# Fitting a nanobody to an OmpR/PhoB-type domain

A surface that mixes an exposed aromatic ring with charged side chains poses a double problem: a partner must shield the ring from water while satisfying the polar groups it buries nearby. Here that surface belonged to an OmpR/PhoB-type domain-containing protein from Eubacteriales, and the binder was a 118-residue nanobody. All structures and outcomes were computed predictions, and none was measured in an assay.

Target sequence: MQDGEEQILKSILSFLSDTFEITLVEPEQSVKVDFPGLTIFPFERKVMVEGEEVSFTLHEFDLLLFLSSHPQQVFTKKQLYEAVWEDLPIHVDAKVECIISSIRKKLREYAAKEYIKTIWGVGYKFDPS

Starting nanobody, numbered sequentially along its chain: QVQLVESGGGLVQAGGSLRLSCAASGSTSSIYNMGWYRQAPGKQRDFLAVISRGGSTRYADSVKGRFTISRDNAKNTAYLQMNSLKVEDTAVYYCAADDPEYGDPAYWGQGTQVTVSS

Backbone model:
Amino acid sequence: MQDGEEQILKSILSFLSDTFEITLVEPEQSVKVDFPGLTIFPFERKVMVEGEEVSFTLHEFDLLLFLSSHPQQVFTKKQLYEAVWEDLPIHVDAKVECIISSIRKKLREYAAKEYIKTIWGVGYKFDPS
Amino acid sequence: QVQLVESGGGLVQAGGSLRLSCAASGSTSSIYNMGWYRQAPGKQRDFLAVISRGGSTRYADSVKGRFTISRDNAKNTAYLQMNSLKVEDTAVYYCAADDPEYGDPAYWGQGTQVTVSS
């Protein structure tokens, strides 16, 4: 009989809710990062651009997810490389520039909005506004 | 669709000054950022300074305090005042303007040579 386990769990959740103002999360709601014209599903590794699913490579997805998880924050090419690549930092600028260009082309296929902005002399930021 | 023309380069003694100009023509209403880069022989093009249409500026650490970027929006012209010049400042200096989509430095002039003699 599993009612005792459910009652214990309910008691713990009730205590935490009374103490810390927590909200139970529905299990069917997926985690997503949502912006005008762009939705990213981190666990599914899925990207929707103006309602169309767009295929991204490993590093393209990881870089887009990293940038979009920190809106308006400016990152250098070195910082982006270190956040996304796990290998030795060889050809850092070229690899980052190539992946940014590919992301921009794929987003541009469906969206008129510009999501990734260049900050002269520094690097890139995600600006969904 | 934007053309950039640099002027003001030349030969100058170390410790001296030069003022570079960059005139933009064509579809200039879309330009937000104008800036300066330089390229010494055998080196990559290095960022120096940028100025927005509203006058906000940013400088590379190597030139802060010696170089000043300014802009005349009515003339679509950017300027680089270079003071306390060093032999290491010898390079081809390029003007750049952004594209309207990403803000990339996408339009480039043909460059003007600056040579600093000791």

In the starting model, the target's loop residue W120 lay against the binder's N33 in CDR1, Y37 and F47 in the framework, V50 in CDR2, and A96, D98 and P105 in CDR3. Binder residues 101 to 104 met a more polar patch, formed by the target's helical R104 and R108, loop residue E114 and strand residue T118. Each round edited the working design, meaning the best binder up to that point.

## Round 1: A to T at position 96

The complex with the A to T variant was predicted to hold together less tightly than the starting one. A96 had rested its methyl group against the target's W120. Threonine's branched, polar side chain may have crowded the ring, although no reliable pose emerged to show this. Alanine was retained.

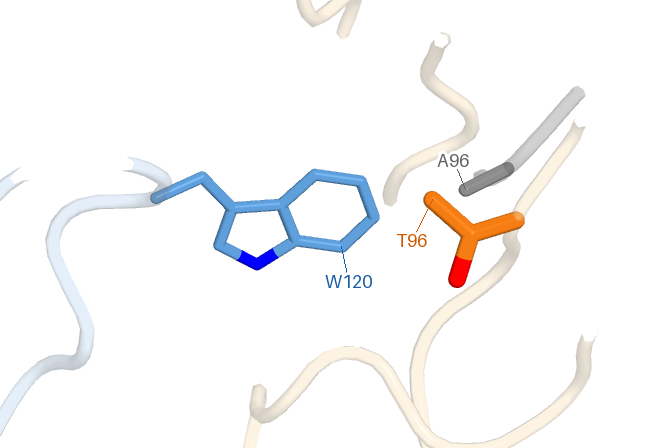
A to T at position 96 beside target W120, with the old side chain in gray, the new one in orange and the target in blue. These views use one predicted model apiece and draw its polar contacts as dashes; only those that persist from model to model count as bonds in the text.

## Round 2: N to L at position 33 and Y to L at position 102

These edits gave what was likely a poorer binder than the working design, and both were discarded. N33 had touched the target's W120, while Y102 had lain against target R104 and E114 and hydrogen-bonded to R108 and the T118 backbone. The variant could not be placed with confidence, and neither leucine could be blamed individually.

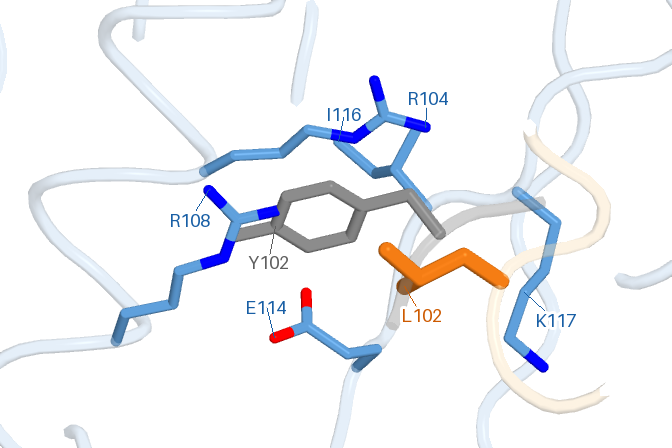
Y to L at position 102, with target R104, R108, E114, I116 and K117.

## Round 3: G to S at position 35

According to the prediction, serine made the binder worse at holding the target. G35, in CDR1, had only grazed the target's W120. The variant's geometry was uncertain, but the absence of a side chain may have been what left room for the ring. Glycine stayed.

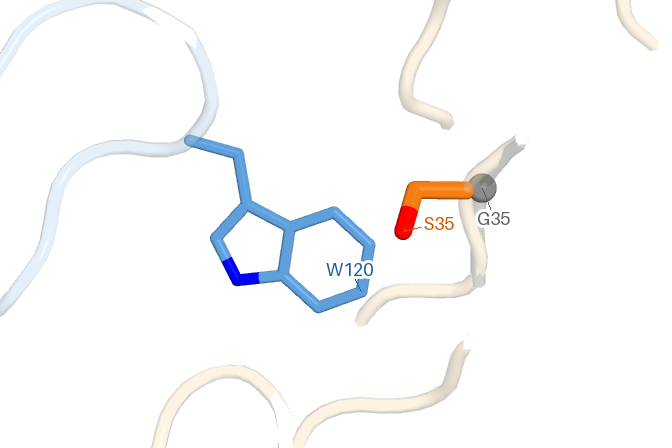
G to S at position 35, laid onto the earlier design's pose beside target W120.

## Round 4: G to N at position 103

Taken on its own, this edit appeared roughly neutral for predicted binding. G103, in CDR3, had hydrogen-bonded through its backbone to the target's W120, and N103 did the same. The added amide found no partner, which was consistent with the unchanged outcome. The working design kept glycine.

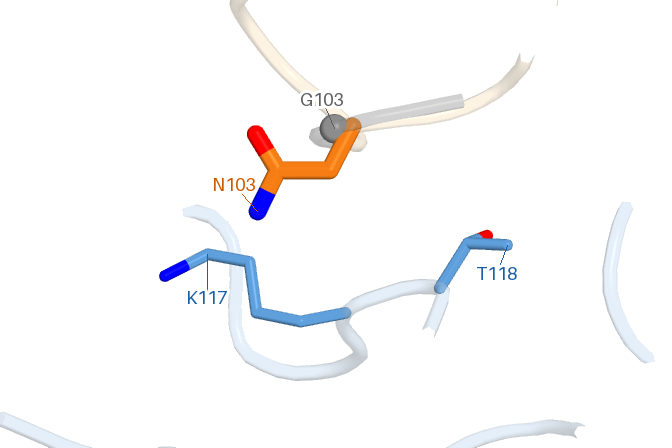
G to N at position 103, with target K117 and T118.

## Round 5: P to F at position 105

The P to F variant was predicted to bind less tightly than the working design and was set aside. P105 had packed against the target's W120, whereas phenylalanine yielded no dependable pose. Proline offers a compact nonpolar face and restrains the backbone, and either property could have been missed.

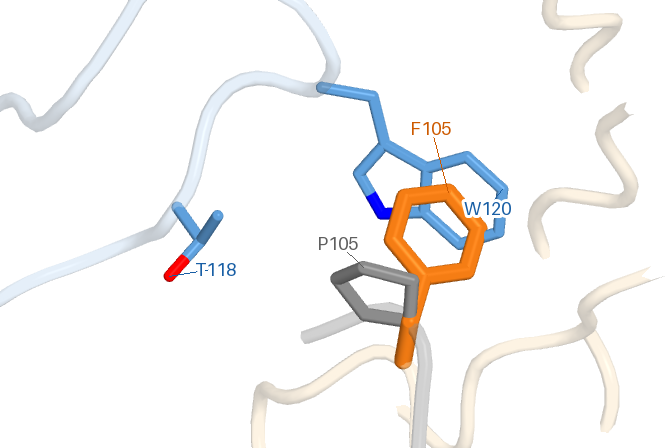
P to F at position 105, laid onto the earlier pose with target T118 and W120.

## Round 6: R to L at position 58

Leucine at this CDR2 position produced a binder expected to be poorer than the working design. R58 had hydrogen-bonded to the backbone of target W120 and leaned on V122. Leucine's side chain cannot donate such a bond, a plausible cause of the loss, though its own contacts were unresolved. Arginine remained.

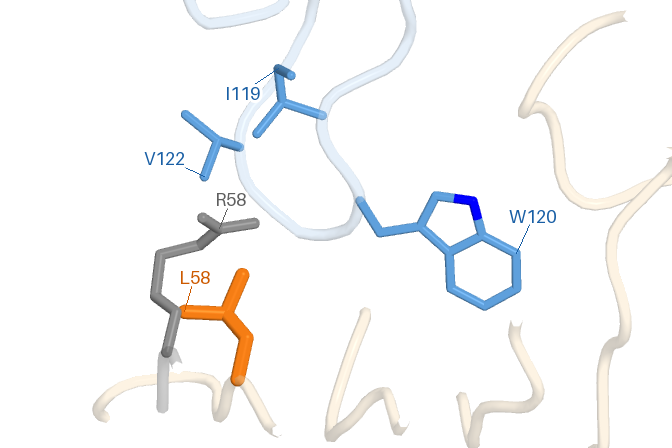
R to L at position 58, with target I119, W120 and V122.

## Round 7: E to I at position 101

In the prediction, isoleucine left the binder about as good at holding the target as before. E101 had formed a salt bridge with target R108 but had also pressed against the like-charged E114. I101 simply packed against both. Losing an attraction and a repulsion together may have balanced out, and the edit was not adopted.

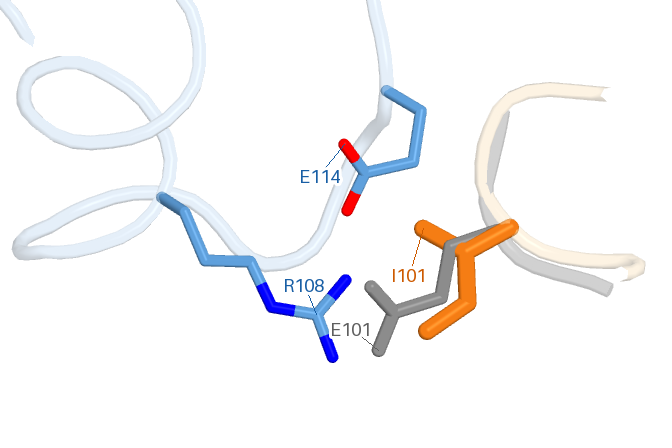
E to I at position 101, with target R108 and E114.

## Round 8: P to M at position 105

By itself, methionine appeared to disfavor binding in the model. Proline's contact with target W120 gave way to an arrangement too uncertain to interpret. A flexible chain had now fared poorly alongside an aromatic one, suggesting that hydrophobicity alone was insufficient here. Proline was kept.

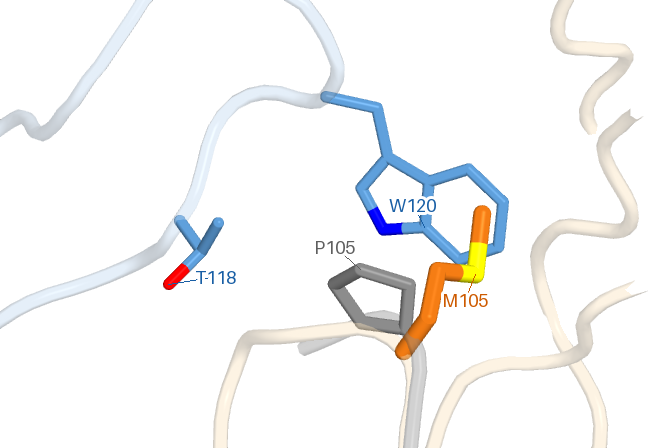
P to M at position 105, laid onto the earlier pose with target T118 and W120.

## Round 9: D to N at position 98 and Y to F at position 102

The complex with this double variant was predicted to be tighter, and both edits entered the working design. N98 still lay against target W120, now without a negative charge beside the ring. F102 gave up tyrosine's hydrogen bond to target R108 and its packing on R104 and E114. It settled against target K117, kept the backbone pairing with T118, and made further bonds from its backbone to R104 and T118.

Nearby, the binder's D104 gained a backbone hydrogen bond to target T118 and both bonded to and packed against Y124, while binder R58 lost touch with target V122. CDR3 seemed to have seated more closely along the target's strand, but the credit could not be divided between the edits.

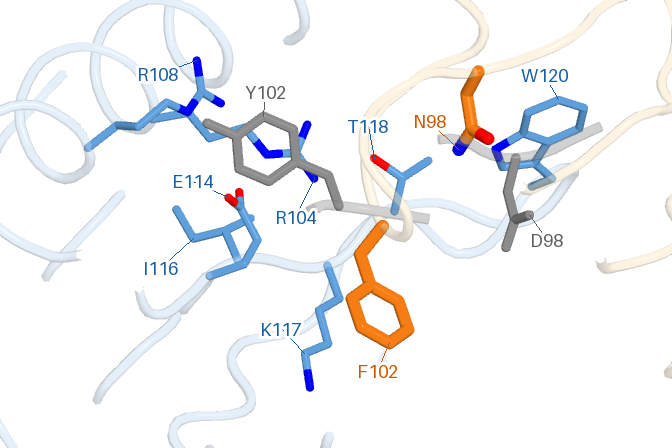
Y to F at position 102 and D to N at position 98, with target residues including R104, K117, T118 and W120.

## Round 10: F to R at position 102

Arginine gave what was modelled as a poorer binder than the new working design. R102 formed a salt bridge with target E97, touched S101 and kept the backbone bond to R104, but lost phenylalanine's contacts with K117 and T118. The binder's N98 also left target W120, and its D104 lost a backbone bond to T118 and approached the like-charged E97. The salt bridge apparently did not repay these losses, so phenylalanine stayed.

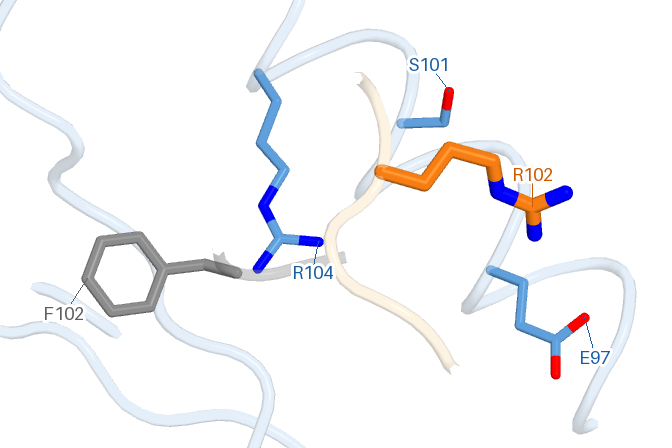
F to R at position 102, with the old binder laid onto the new pose near target E97, S101 and R104.

## Round 11: N to G at position 33 and P to Y at position 105

According to the prediction, this pair made the binder far worse at holding the target, and it was dropped. Both original residues had bordered target W120, and the variant had no trustworthy pose. The earlier results at position 105 made tyrosine a suspect, but its effect was not separated from glycine's.

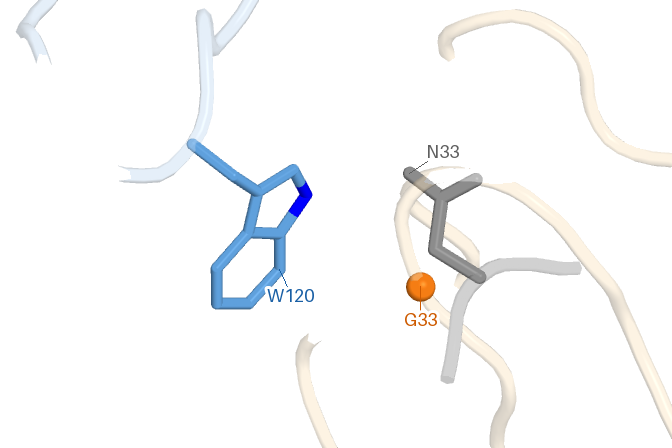
N to G at position 33, beside target W120.

## Round 12: G to R at position 35 and G to L at position 103

Taken together, these edits appeared to disfavor predicted binding strongly. G35 had brushed target W120, and the backbone of G103 had hydrogen-bonded to it. Large side chains could have crowded the interface or distorted CDR3, but the model left their placement in doubt. Neither was carried forward.

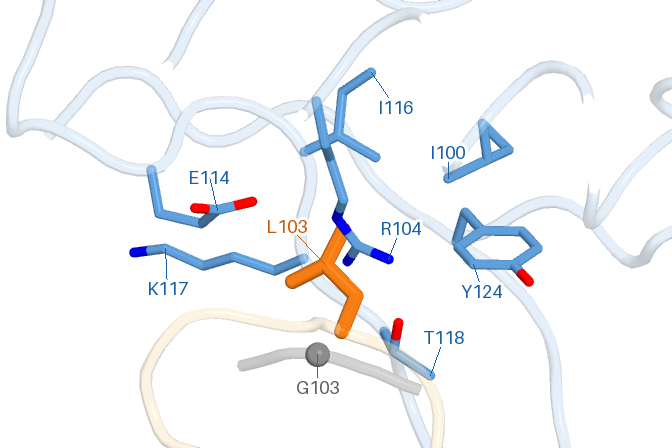
G to L at position 103, laid onto the earlier pose among target residues including R104, E114, T118 and Y124.

## Round 13: R to E at position 58

The R to E variant was predicted to bind far less tightly than the working design and was rejected. Arginine had still been bonding to the backbone of target W120, whereas glutamate's contacts could not be established. Like leucine, it lacked a side-chain donor, strengthening the inference that this bond mattered. The reversed charge may have added to the cost.

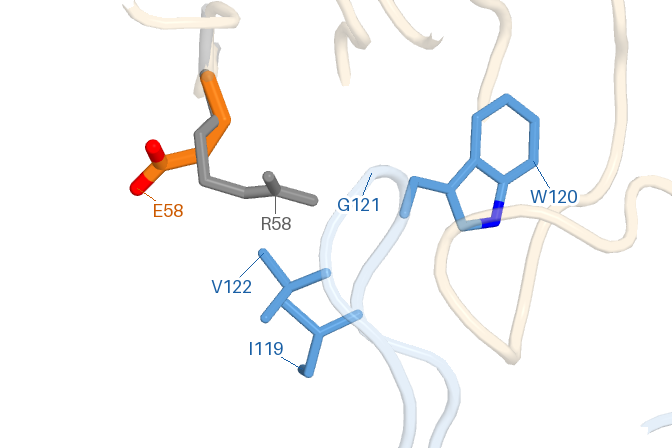
R to E at position 58, laid onto the earlier pose with target I119, W120, G121 and V122.

## Round 14: G to L at position 103

Leucine alone gave a binder expected to be much poorer, so this edit needed no help from arginine at position 35 to do harm. No credible pose showed whether the backbone bond to target W120 survived. Since asparagine had been tolerated, leucine's nonpolar bulk or backbone preferences seemed a likelier cause than the mere presence of a side chain. The working design was unchanged.

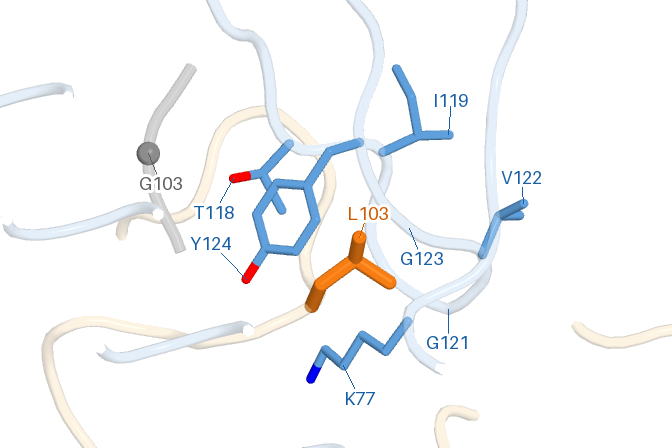
G to L at position 103, laid onto the earlier pose among target residues including K77, T118, I119 and Y124.

## Round 15: P to I at position 100

In the prediction, isoleucine made the binder better at holding the target, and it joined the working design. The binder's P100, in CDR3, had made no steady contact, and its replacement only skimmed target R108. So light a touch did not explain the gain, although releasing proline's backbone restraint may have helped the loop.

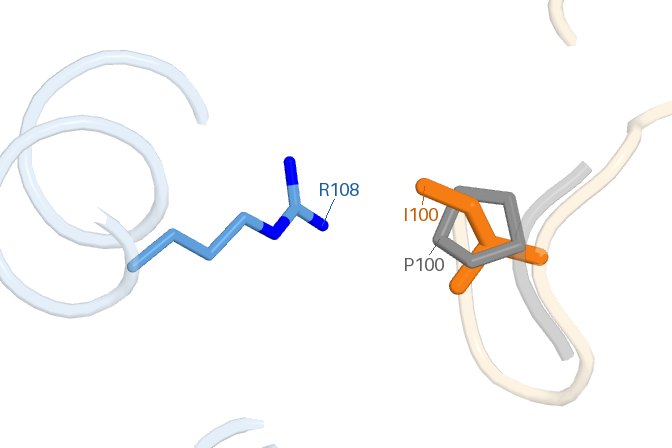
P to I at position 100, beside target R108.

## Round 16: P to M at position 105

Taken alone in the updated design, methionine appeared to disfavor modelled binding heavily and was again discarded. P105 had continued to lie against target W120, and the variant could not be positioned reliably. The changes elsewhere in CDR3 had evidently not made this proline dispensable.

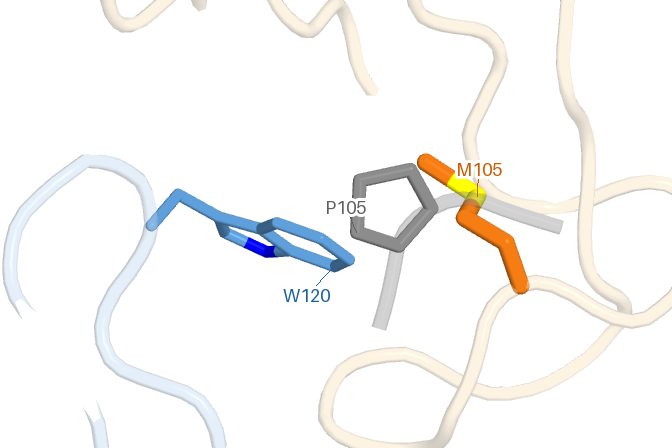
P to M at position 105, beside target W120.

## Round 17: P to F at position 105

The complex with the P to F variant was predicted to be far weaker than that of the working design. Replacing proline's contact with target W120 again left the pose unresolved. An aromatic ring was apparently no substitute for proline's small, rigid shape, and P105 stayed.

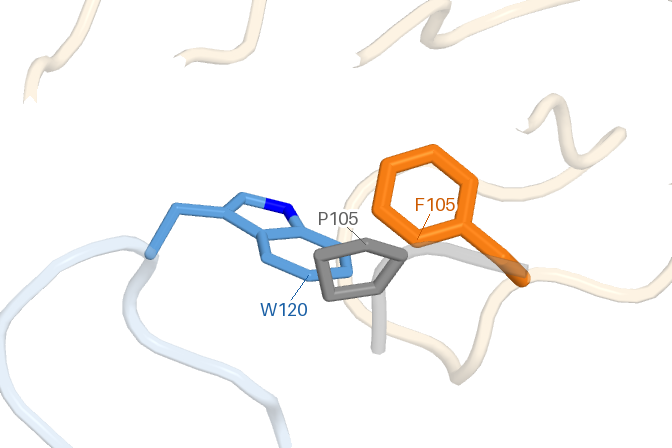
P to F at position 105, beside target W120.

## Round 18: G to N at position 103

Asparagine now gave what was predicted to be a far better binder, and the edit was kept. N103 preserved glycine's backbone bond to target W120, and also packed against R104 and hydrogen-bonded to R108 and E114. An amide can both accept and donate hydrogen bonds, which suited these oppositely charged neighbors. The same edit had been neutral in round 4, so the intervening changes at binder positions 98, 100 and 102 had probably brought these partners within reach. Notably, Y102 had once engaged the same target residues.

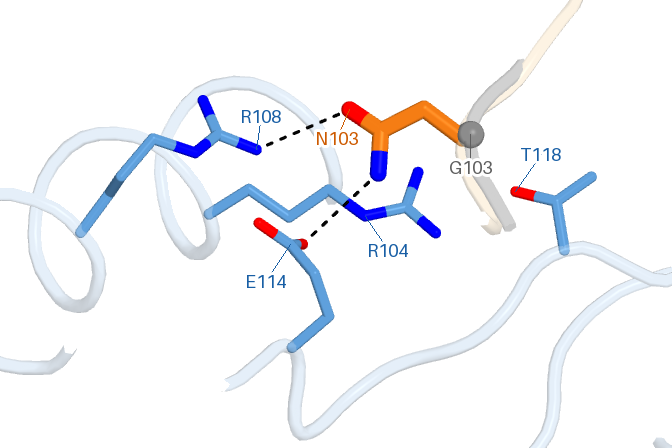
G to N at position 103, with target R104, R108, E114 and T118.

## The resulting design

The best design came from round 18 and carried D to N at position 98, P to I at position 100, Y to F at position 102 and G to N at position 103. It was predicted to bind far better than the starting nanobody, with a confidently modelled interface.

Final sequence: QVQLVESGGGLVQAGGSLRLSCAASGSTSSIYNMGWYRQAPGKQRDFLAVISRGGSTRYADSVKGRFTISRDNAKNTAYLQMNSLKVEDTAVYYCAANDIEFNDPAYWGQGTQVTVSS

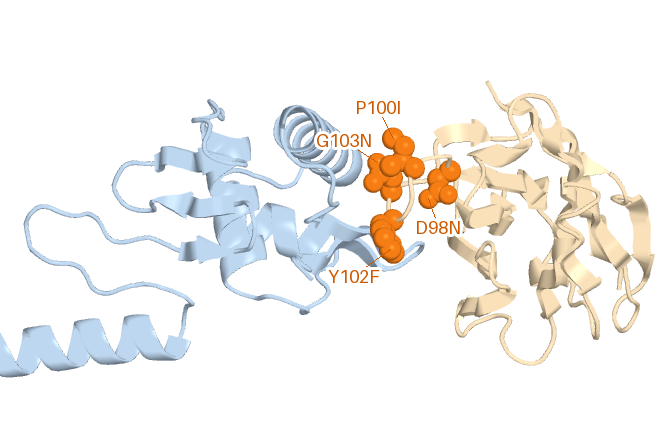
The whole final complex, with the target in pale blue, the binder in pale orange and side chains that differ from the start as orange spheres.

## What the target asked of a binder

The predictions favored a close enclosure for target W120, built from the binder's N33, Y37, F47, V50, A96, N98 and P105. Compact residues were preferred around the ring: glycine at 35, alanine at 96 and proline at 105. At position 58 they favored arginine, which could donate a hydrogen bond to the target's backbone.

At the polar patch, they favored the binder's F102 and D104 lying along target T118, with D104 also pairing with target R104 and bonding to Y124. Phenylalanine at 102 was introduced only together with asparagine at 98, so their benefit was a joint one. With those residues and isoleucine at binder position 100 in place, an amide at 103 could bridge target R108 and E114. Position 101 accepted glutamate or isoleucine in the starting design.

The predictions argued against larger side chains at binder positions 35, 96 and 105, leucine or glutamate at 58, leucine at 103, and an arginine at 102 that traded contact with the target's strand for a salt bridge.